# Tuning a minibinder against a SnoaL-like protein

The target was a SnoaL-like domain-containing protein from Actinomycetes: MEPSGVVEALWDRIEARDWSGVADLVAEDVVVEWPVSAERIVGNKNFVAVNSEYPGGWSIRVLRIVADGSEIVSEVEVPHDEFGVFRVASFWTVQQGRIVRGREYWTSVGADPRPEWRAALVEPM

The starting design was a minibinder of 81 residues: SRLERLVRFLEIGPPLSAHSIAAVMRHFIRRYRAEVRRAVRGEGDSEEEARRQPELLRRLKRIYERAGEGHGFVPFEEFLQ

Predicted structure:
């Protein structure tokens, strides 16, 4: 499977809540960093559990996937029925058909203040 | 209840910045203001729901205050308005 295909399958299986299928795409000793909270996930079991224990009401909408060999970036939008729209930018390293490393930046779309100093310089998305 | 789902979402949800956590809460408060006001008054659709409201609000307050450490957040009670 192409490295970008592994990442594409990851998000498809998360949307399907196919957690055993998610486990198949991820290395036993995977490390996924979350710089926003300064945390990291270590290990296949923990990576699956973090996603599978997440409360329902969300969906996965892949916006783009960019590949450079075994280095993959995915941009994903995650609407939630009750809590707003989120986006995650994720950097992945794929080896031998499995994700071995990740780094993810989560955000809540449109929730942060819009300071006046730049109001004339920007516009809504 | 929606409040219970919010609390669980924030306790388990994806890693968010302090401001994003507050923003999720503010989105919820604006969208479900009547439910939040009832919860603050200790009211619910049943005796059991009403009894749980103080605990749910305490958990939400803890999340808010922990997120706000070092960020200059207003008091939680003011934030709820």
């Amino acid at each position: 499977m192409e490295p970008s295909g592994v990442v594409e399958a990851l998000w498809d299986r998360i949307e399907a809540r196919d957690w055993s299928g998610v486990a198949d795409l991820v290395a036993e000793d995977v490390v996924v960093e979350w710089p926003v909270s300064a945390e990291r996930i270590v290990g296949n079991k923990n990576f699956v559990a973090v996603n599978s224990e997440y409360p329902g009401g969300w969906s996965i909408r892949v916006l783009r996937i960019v590949a450079d060999g075994s280095e993959i970036v995915s941009e994903v939008e995650v609407p939630h029925d009750e809590f707003g729209v989120f986006r995650v930018a994720s950097f992945w390293t794929v080896q031998q058909g499995r994700i071995v490393r990740g780094r993810e930046y989560w955000t809540s779309v449109g929730a942060d203040p819009r300071p006046e100093w730049r109001a004339a310089l920007v516009e809504p998305m | 209840s929606r409040l219970e789902r919010l609390v669980r979402f924030l306790e388990i949800g994806p890693p968010l910045s302090a401001h994003s956590i507050a923003a999720v809460m503010r989105h919820f408060i604006r969208r479900y203001r009547a439910e939040v006001r009832r919860a603050v008054r200790g009211e619910g659709d049943s005796e059991e729901e009403a009894r749980r409201q103080p605990e749910l609000l305490r958990r939400l307050k803890r999340i808010y205050e922990r997120a706000g450490e070092g960020h200059g957040f207003v008091p939680f009670e003011e934030f709820l308005q």

The site on the target combined the aromatic residues W34, Y54, F83, F86 and W106 with the acidic residues E53, E82 and D112. The binder met this surface with its first two helices and the loop between them.

All structures and binding outcomes described here were computed, not measured. Each mutant carried one or more swaps in the binder and was compared with the working design, the best sequence up to that point.

## 1. Position 15

The first mutant changed P to I at position 15, where the loop proline lay against target W34 and W106. The variant was predicted to bind less strongly, and the starting sequence remained the working design. No reliable pose emerged, but proline's compact ring may have fitted the tryptophans, or shaped the loop, better than isoleucine could.

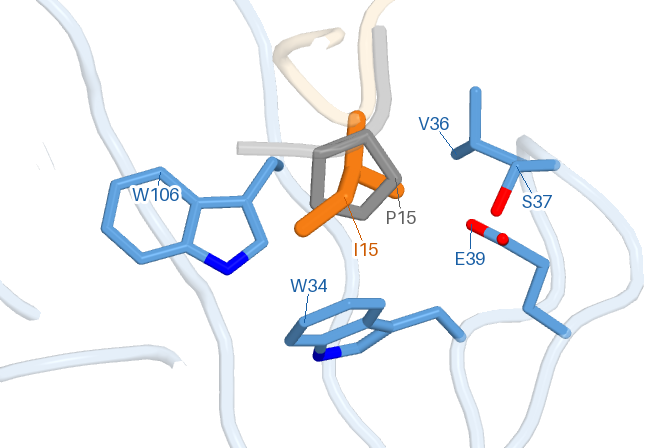
P to I at position 15 near target W34 and W106, with the old side chain gray, the new one orange and target residues blue. The close-ups each come from a single predicted structure, whose polar contacts are dashed; only those that persist from model to model count as bonds in the text.

## 2. Positions 12, 13 and 52

This mutant combined I to G at position 12, G to N at position 13 and R to Y at position 52. Binder I12 had rested on target E53 and P55, binder G13 had grazed target Y54, and binder R52 had no regular partner on the target.

The modelled complex was far looser than with the working design, and the swaps were dropped. Its geometry was uncertain. Moving a glycine could have disturbed the end of helix 1, although no single swap could be blamed.

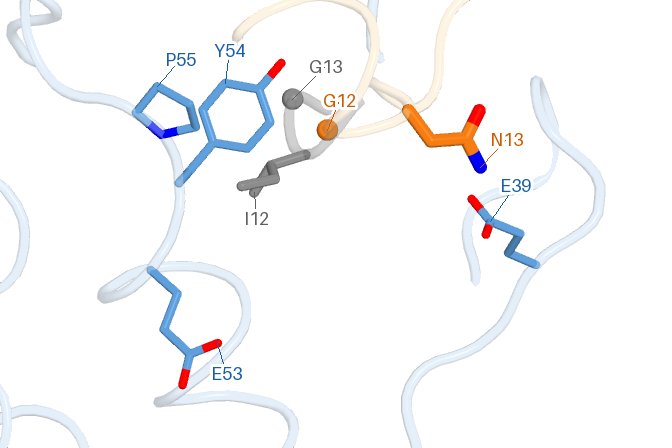
I to G at position 12 and G to N at position 13, near target E53, Y54 and P55.

## 3. Position 9

The swap was F to S at position 9, whose ring in helix 1 nestled among target Y54, H80, F83 and F86. The model suggested that this hindered recognition, so phenylalanine stayed. The binder could not be placed with confidence. A small, polar serine presumably left the aromatic pocket unfilled.

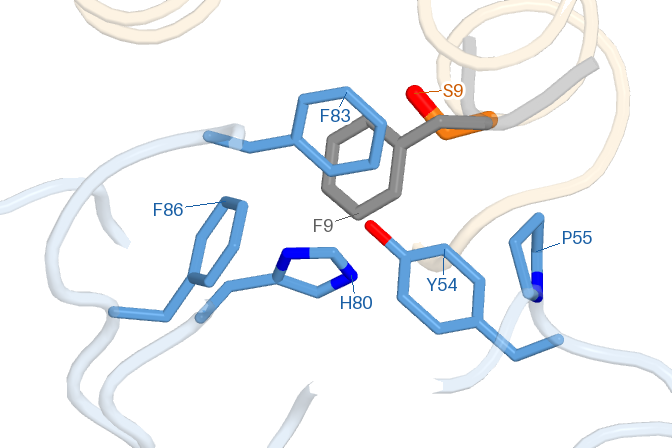
F to S at position 9 among target Y54, H80, F83 and F86.

## 4. Position 20

In helix 2, S to Y at position 20 replaced a serine that lightly touched target T107 and S108. On this prediction, binding would be far weaker, and the swap was discarded. No dependable arrangement was found, perhaps because a tyrosine ring had too little room so close to the target strand.

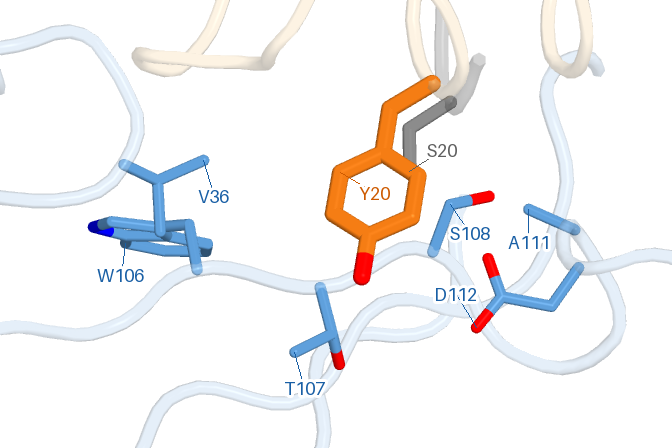
S to Y at position 20 near target W106, T107, S108 and D112.

## 5. Positions 6, 9 and 15

The swaps were L to V at position 6, F to Y at position 9 and P to E at position 15. The leucine had contacted target F83, the phenylalanine had occupied the aromatic pocket, and the proline had met target W34 and W106.

The variant was predicted to bind far less strongly and was set aside. Its contacts remained unresolved. Shortening one nonpolar side chain and adding polar groups at two others probably spoiled the packing, but this mutant could not separate the effects.

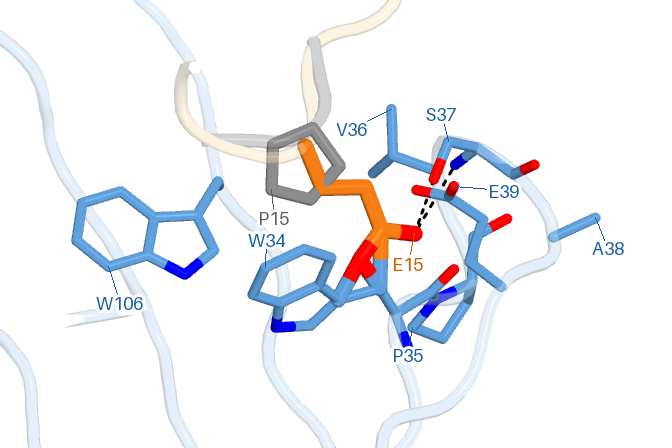
P to E at position 15 near target W34, E39 and W106.

## 6. Positions 8, 14 and 23

This mutant carried R to S at position 8, P to E at position 14 and A to Y at position 23. The arginine had brushed target P55, the proline had leaned on target Y54 and W106, and the alanine had sat against target A111.

The computed complex was much looser, leaving the working design unchanged. With no trustworthy pose, a charge among aromatic rings and crowding at position 23 were both plausible causes.

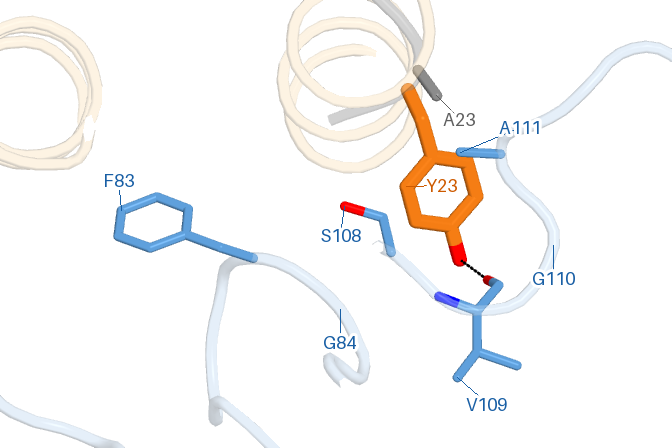
A to Y at position 23 near target V109, G110 and A111.

## 7. Position 2

The swap R to N at position 2 removed an arginine that only just reached target E82. The model indicated poorer recognition, and arginine was retained. The mutant's placement was unclear. So slight a contact hardly explained the loss, though attraction between opposite charges can act without close packing.

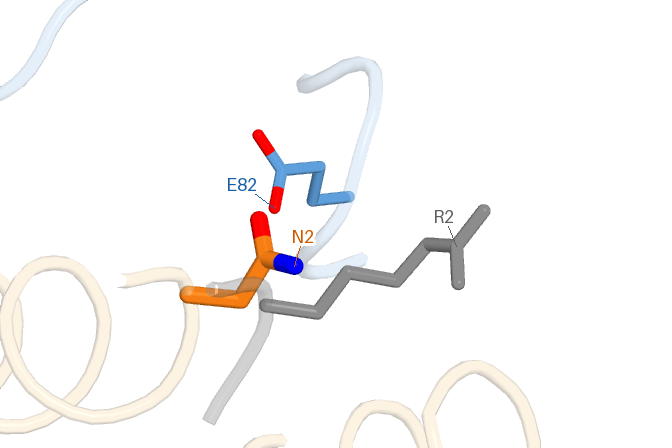
R to N at position 2 beside target E82.

## 8. Position 9

Here F to Y at position 9 was made alone, in the pocket formed by target Y54, H80, F83 and F86. By this prediction, binding would be much weaker, so the swap was not kept. The model offered no settled pose. Tyrosine adds only a hydroxyl, which may have lacked space or a hydrogen-bond partner. Together with the serine result, this suggested a need for a fully nonpolar ring.

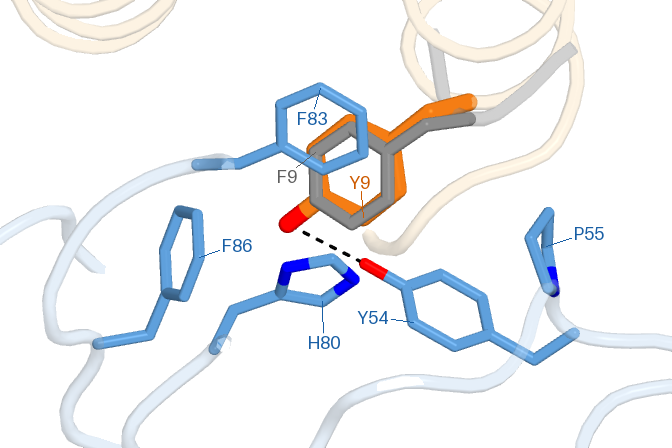
F to Y at position 9 among target Y54, H80, F83 and F86.

## 9. Position 15

The swap P to D at position 15 again replaced the proline lying on target W34 and W106. The variant was expected to bind far less strongly, and proline stayed. New contacts could not be assigned. Aspartate fared worse than isoleucine, possibly because it both removed the proline ring and brought a charge against a nonpolar surface.

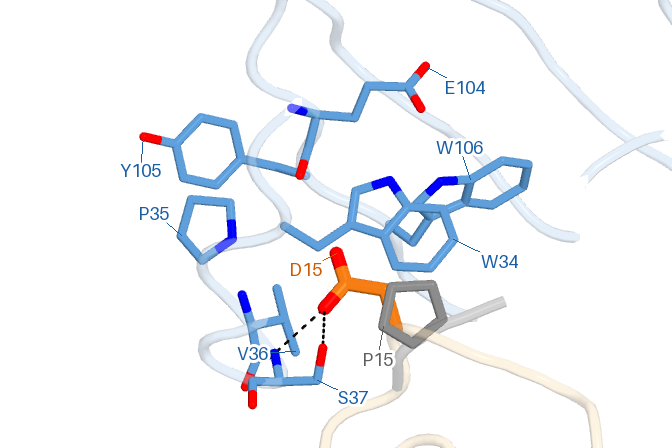
P to D at position 15 near target W34, E104 and W106.

## 10. Position 12

The swap I to A at position 12 trimmed a side chain that rested on target E53 and P55. The predicted complex was about as tight as with the working design, which was left unchanged. Alanine kept the contact with target P55 but lost that with target E53. Isoleucine's extra bulk apparently contributed little.

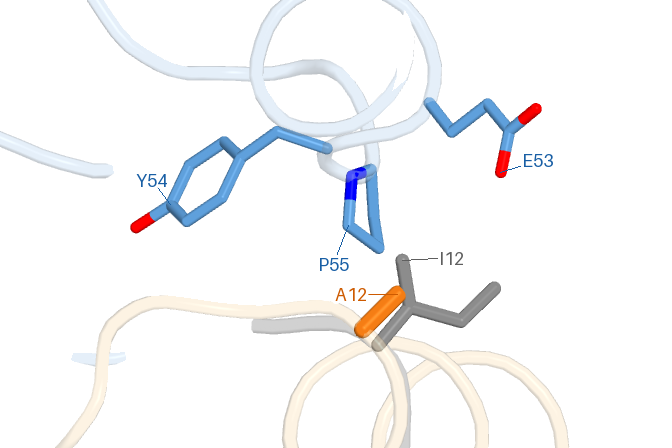
I to A at position 12 near target E53, Y54 and P55.

## 11. Position 5

In helix 1, R to I at position 5 replaced the salt-bridge partner of target E82. The model suggested that this impaired recognition, and the swap was dropped. Although the pose was too uncertain to interpret, isoleucine cannot pair with a carboxylate, making the lost salt bridge a likely cause.

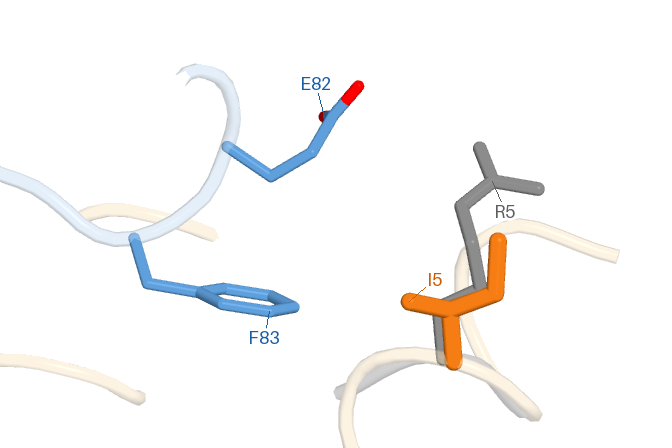
R to I at position 5 near target E82 and F83.

## 12. Position 24

The swap V to W at position 24 enlarged a helix 2 residue seated on target F83 and F86. On this prediction, binding would be weaker, so valine remained. No convincing placement resulted. Tryptophan offers more nonpolar surface, but it was probably too large for the space that valine occupied.

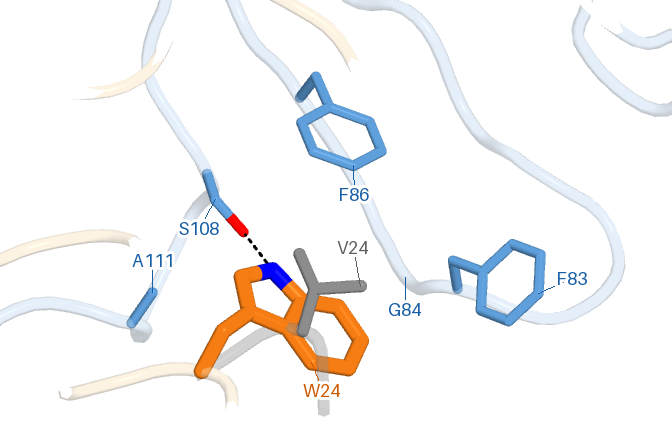
V to W at position 24 near target F83, G84 and F86.

## 13. Position 27

The swap H to R at position 27 replaced a histidine lying against target F83 and G84. The variant was predicted to bind more strongly and became the working design.

Arginine made light contacts with target F83, G84, S108, V109 and A111. Elsewhere, binder R5 gained packing against target E82 and binder I12 against target Y54, while binder R31 lost its hydrogen bond to the backbone of target D81. Arginine's reach across two target segments, or its charge near an acidic surface, may have helped. No single contact clearly explained the gain.

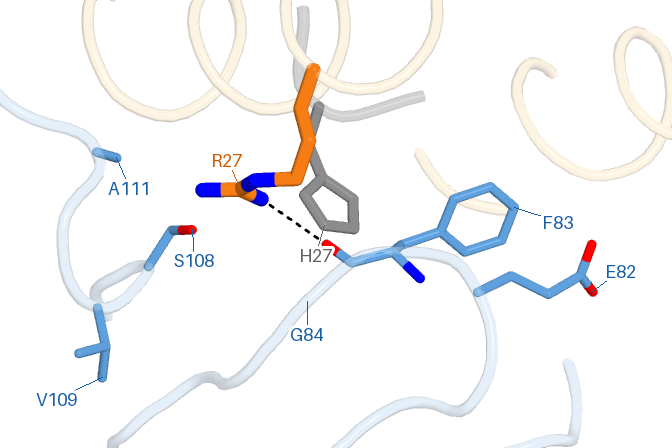
H to R at position 27 near target F83, G84, S108, V109 and A111.

## 14. Positions 5, 27 and 28

This mutant combined R to E at position 5, R to K at position 27 and F to M at position 28. Binder R5 had formed a salt bridge with target E82, binder R27 had made the light contacts just described, and binder F28 had grazed target F83.

The modelled complex was looser than with the working design, and none of the swaps was kept. The glutamate merely brushed target F83, the lysine found no lasting partner, and the methionine settled against target F83. Hydrogen bonds appeared from binder S20 to target D112 and from binder Y32 to target E82. These gains apparently failed to offset the loss of the arginines.

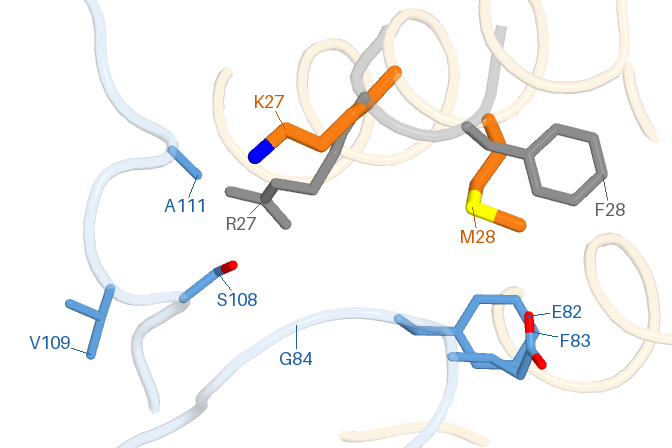
R to K at position 27 and F to M at position 28, near target E82, F83 and G84.

## 15. Position 12

The swap was I to R at position 12, where isoleucine now contacted target E53, Y54 and P55. The model suggested enhanced recognition, and this arginine joined binder R27 in the working design.

The new side chain formed a salt bridge with target E53 and still lay against target P55, although binder L16 lost its packing on target W106. Since alanine had done about as well as isoleucine, the gain probably came from charge pairing more than from bulk.

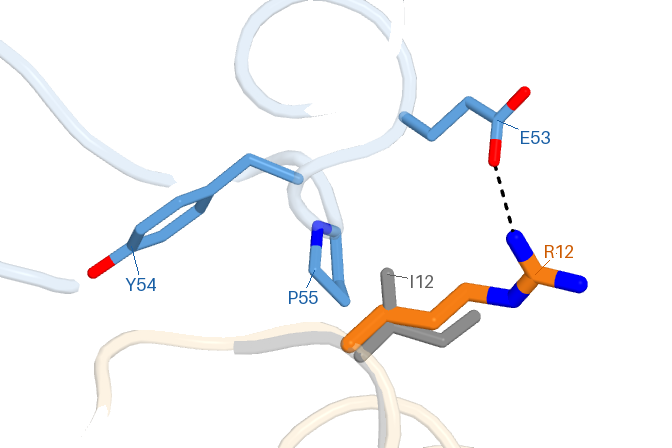
I to R at position 12 near target E53, Y54 and P55.

## 16. Position 22

The swap A to R at position 22 altered a helix 2 residue with no consistent target contact. On this prediction, binding would be essentially no different, and the swap was not carried forward. The arginine also found no steady partner, which probably explained the neutral result.

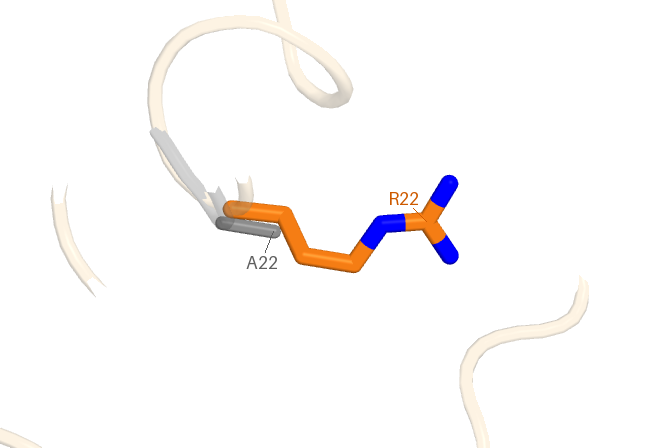
A to R at position 22, with no target residue near enough to draw.

## 17. Positions 9, 12 and 15

The swaps were F to L at position 9, R to E at position 12 and P to E at position 15. The phenylalanine had filled the aromatic pocket, the arginine had paired with target E53, and the proline had rested on target W34 and W106.

The variant was predicted to bind far less strongly and was discarded. It gave no reliable pose. Poorer pocket filling, repulsion from target E53 and a charge beside the tryptophans could each have contributed.

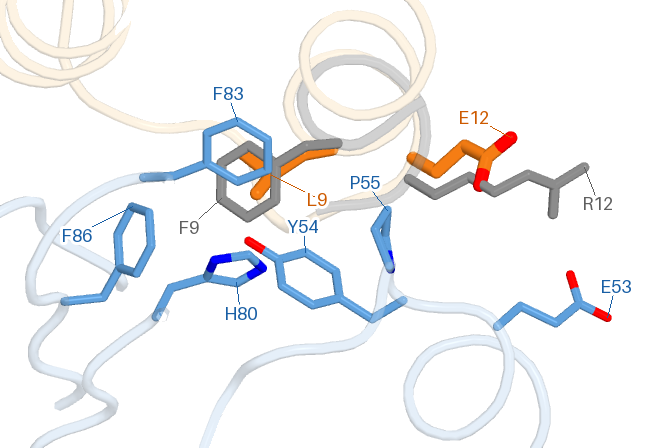
F to L at position 9 and R to E at position 12, near target E53, Y54, F83 and F86.

## 18. Position 15

The swap P to R at position 15 put a positive side chain where proline had met target W34 and W106. The computed complex was far looser, so the working design kept proline.

Arginine still lay against both tryptophans. Binder L16 gained packing on target W106 and binder F28 on target F83, but binder P14 lost its contact with target W106. These shifts did not readily explain so large a loss. Since isoleucine and aspartate had also fared poorly, proline's hold on the loop's shape probably mattered.

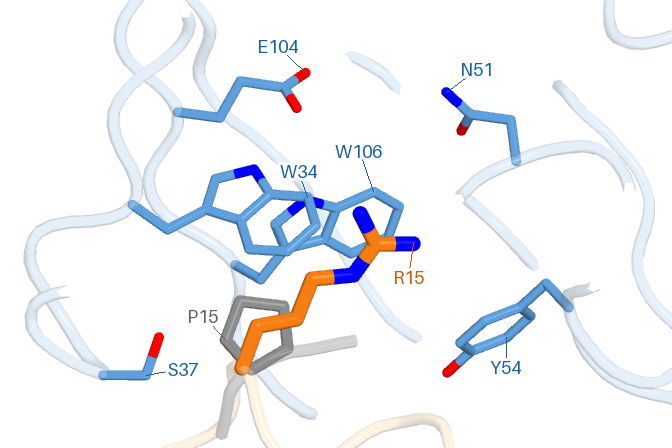
P to R at position 15 near target W34, Y54 and W106.

## 19. Positions 22, 34 and 69

This mutant combined A to R at position 22, A to E at position 34 in helix 3 and E to R at position 69 in a loop. None of the old residues had steadily touched the target. The model suggested improved recognition, and all three swaps entered the working design.

Binder R22 now formed a salt bridge with target D112, while binder E34 and R69 made no lasting target contact. Binder S20 gained a hydrogen bond to the backbone of target S108, binder L16 regained target W106, and binder V24 lost its packing on target F83. Because the position 22 swap had been neutral alone, one or both companions apparently mattered, perhaps by shifting how helix 2 sat.

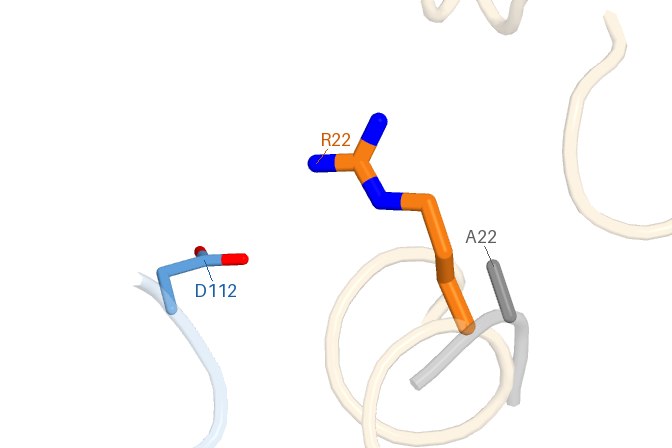
A to R at position 22 beside target D112.

## The resulting design

Mutant 19 was the best overall, with far better predicted binding than the start and a confidently modelled interface. It carried I to R at position 12, A to R at position 22, H to R at position 27, A to E at position 34 and E to R at position 69.

Its sequence was: SRLERLVRFLERGPPLSAHSIRAVMRRFIRRYREEVRRAVRGEGDSEEEARRQPELLRRLKRIYERAGRGHGFVPFEEFLQ

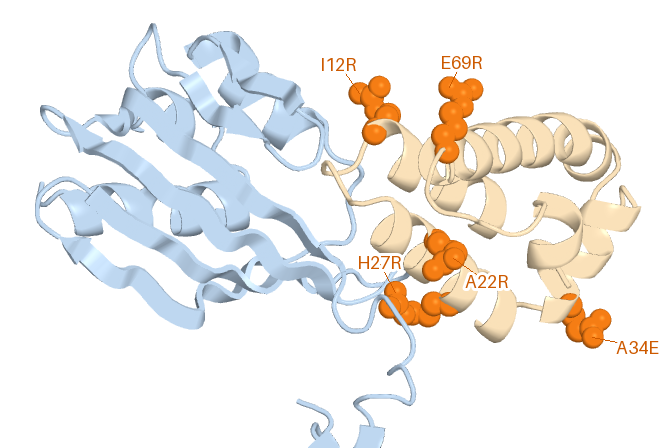
The final complex, with the target pale blue, the binder pale orange and side chains that differ from the start as orange spheres.

## What the target wanted from a binder

The predictions favored a closely fitted nonpolar center. This meant phenylalanine at binder position 9 against target H80, F83 and F86, and proline at position 15 against target W34 and W106. Binder L6, P14, L16, A23, V24 and F28 completed the packing, though of these only V24 was tested alone. A small serine suited position 20, beside the backbone of target S108.

Around that center, the predictions favored arginines. Binder R5, R12 and R22 paired with target E82, E53 and D112, respectively, with the last pair seen only alongside the swaps at positions 34 and 69. Binder R27 ended with a hydrogen bond to the backbone of target V109.

The changes to avoid, on these predictions, were polar groups at position 9, replacement of the proline at position 15, bulky rings at positions 20 and 24, and loss of the arginines at positions 2 and 5.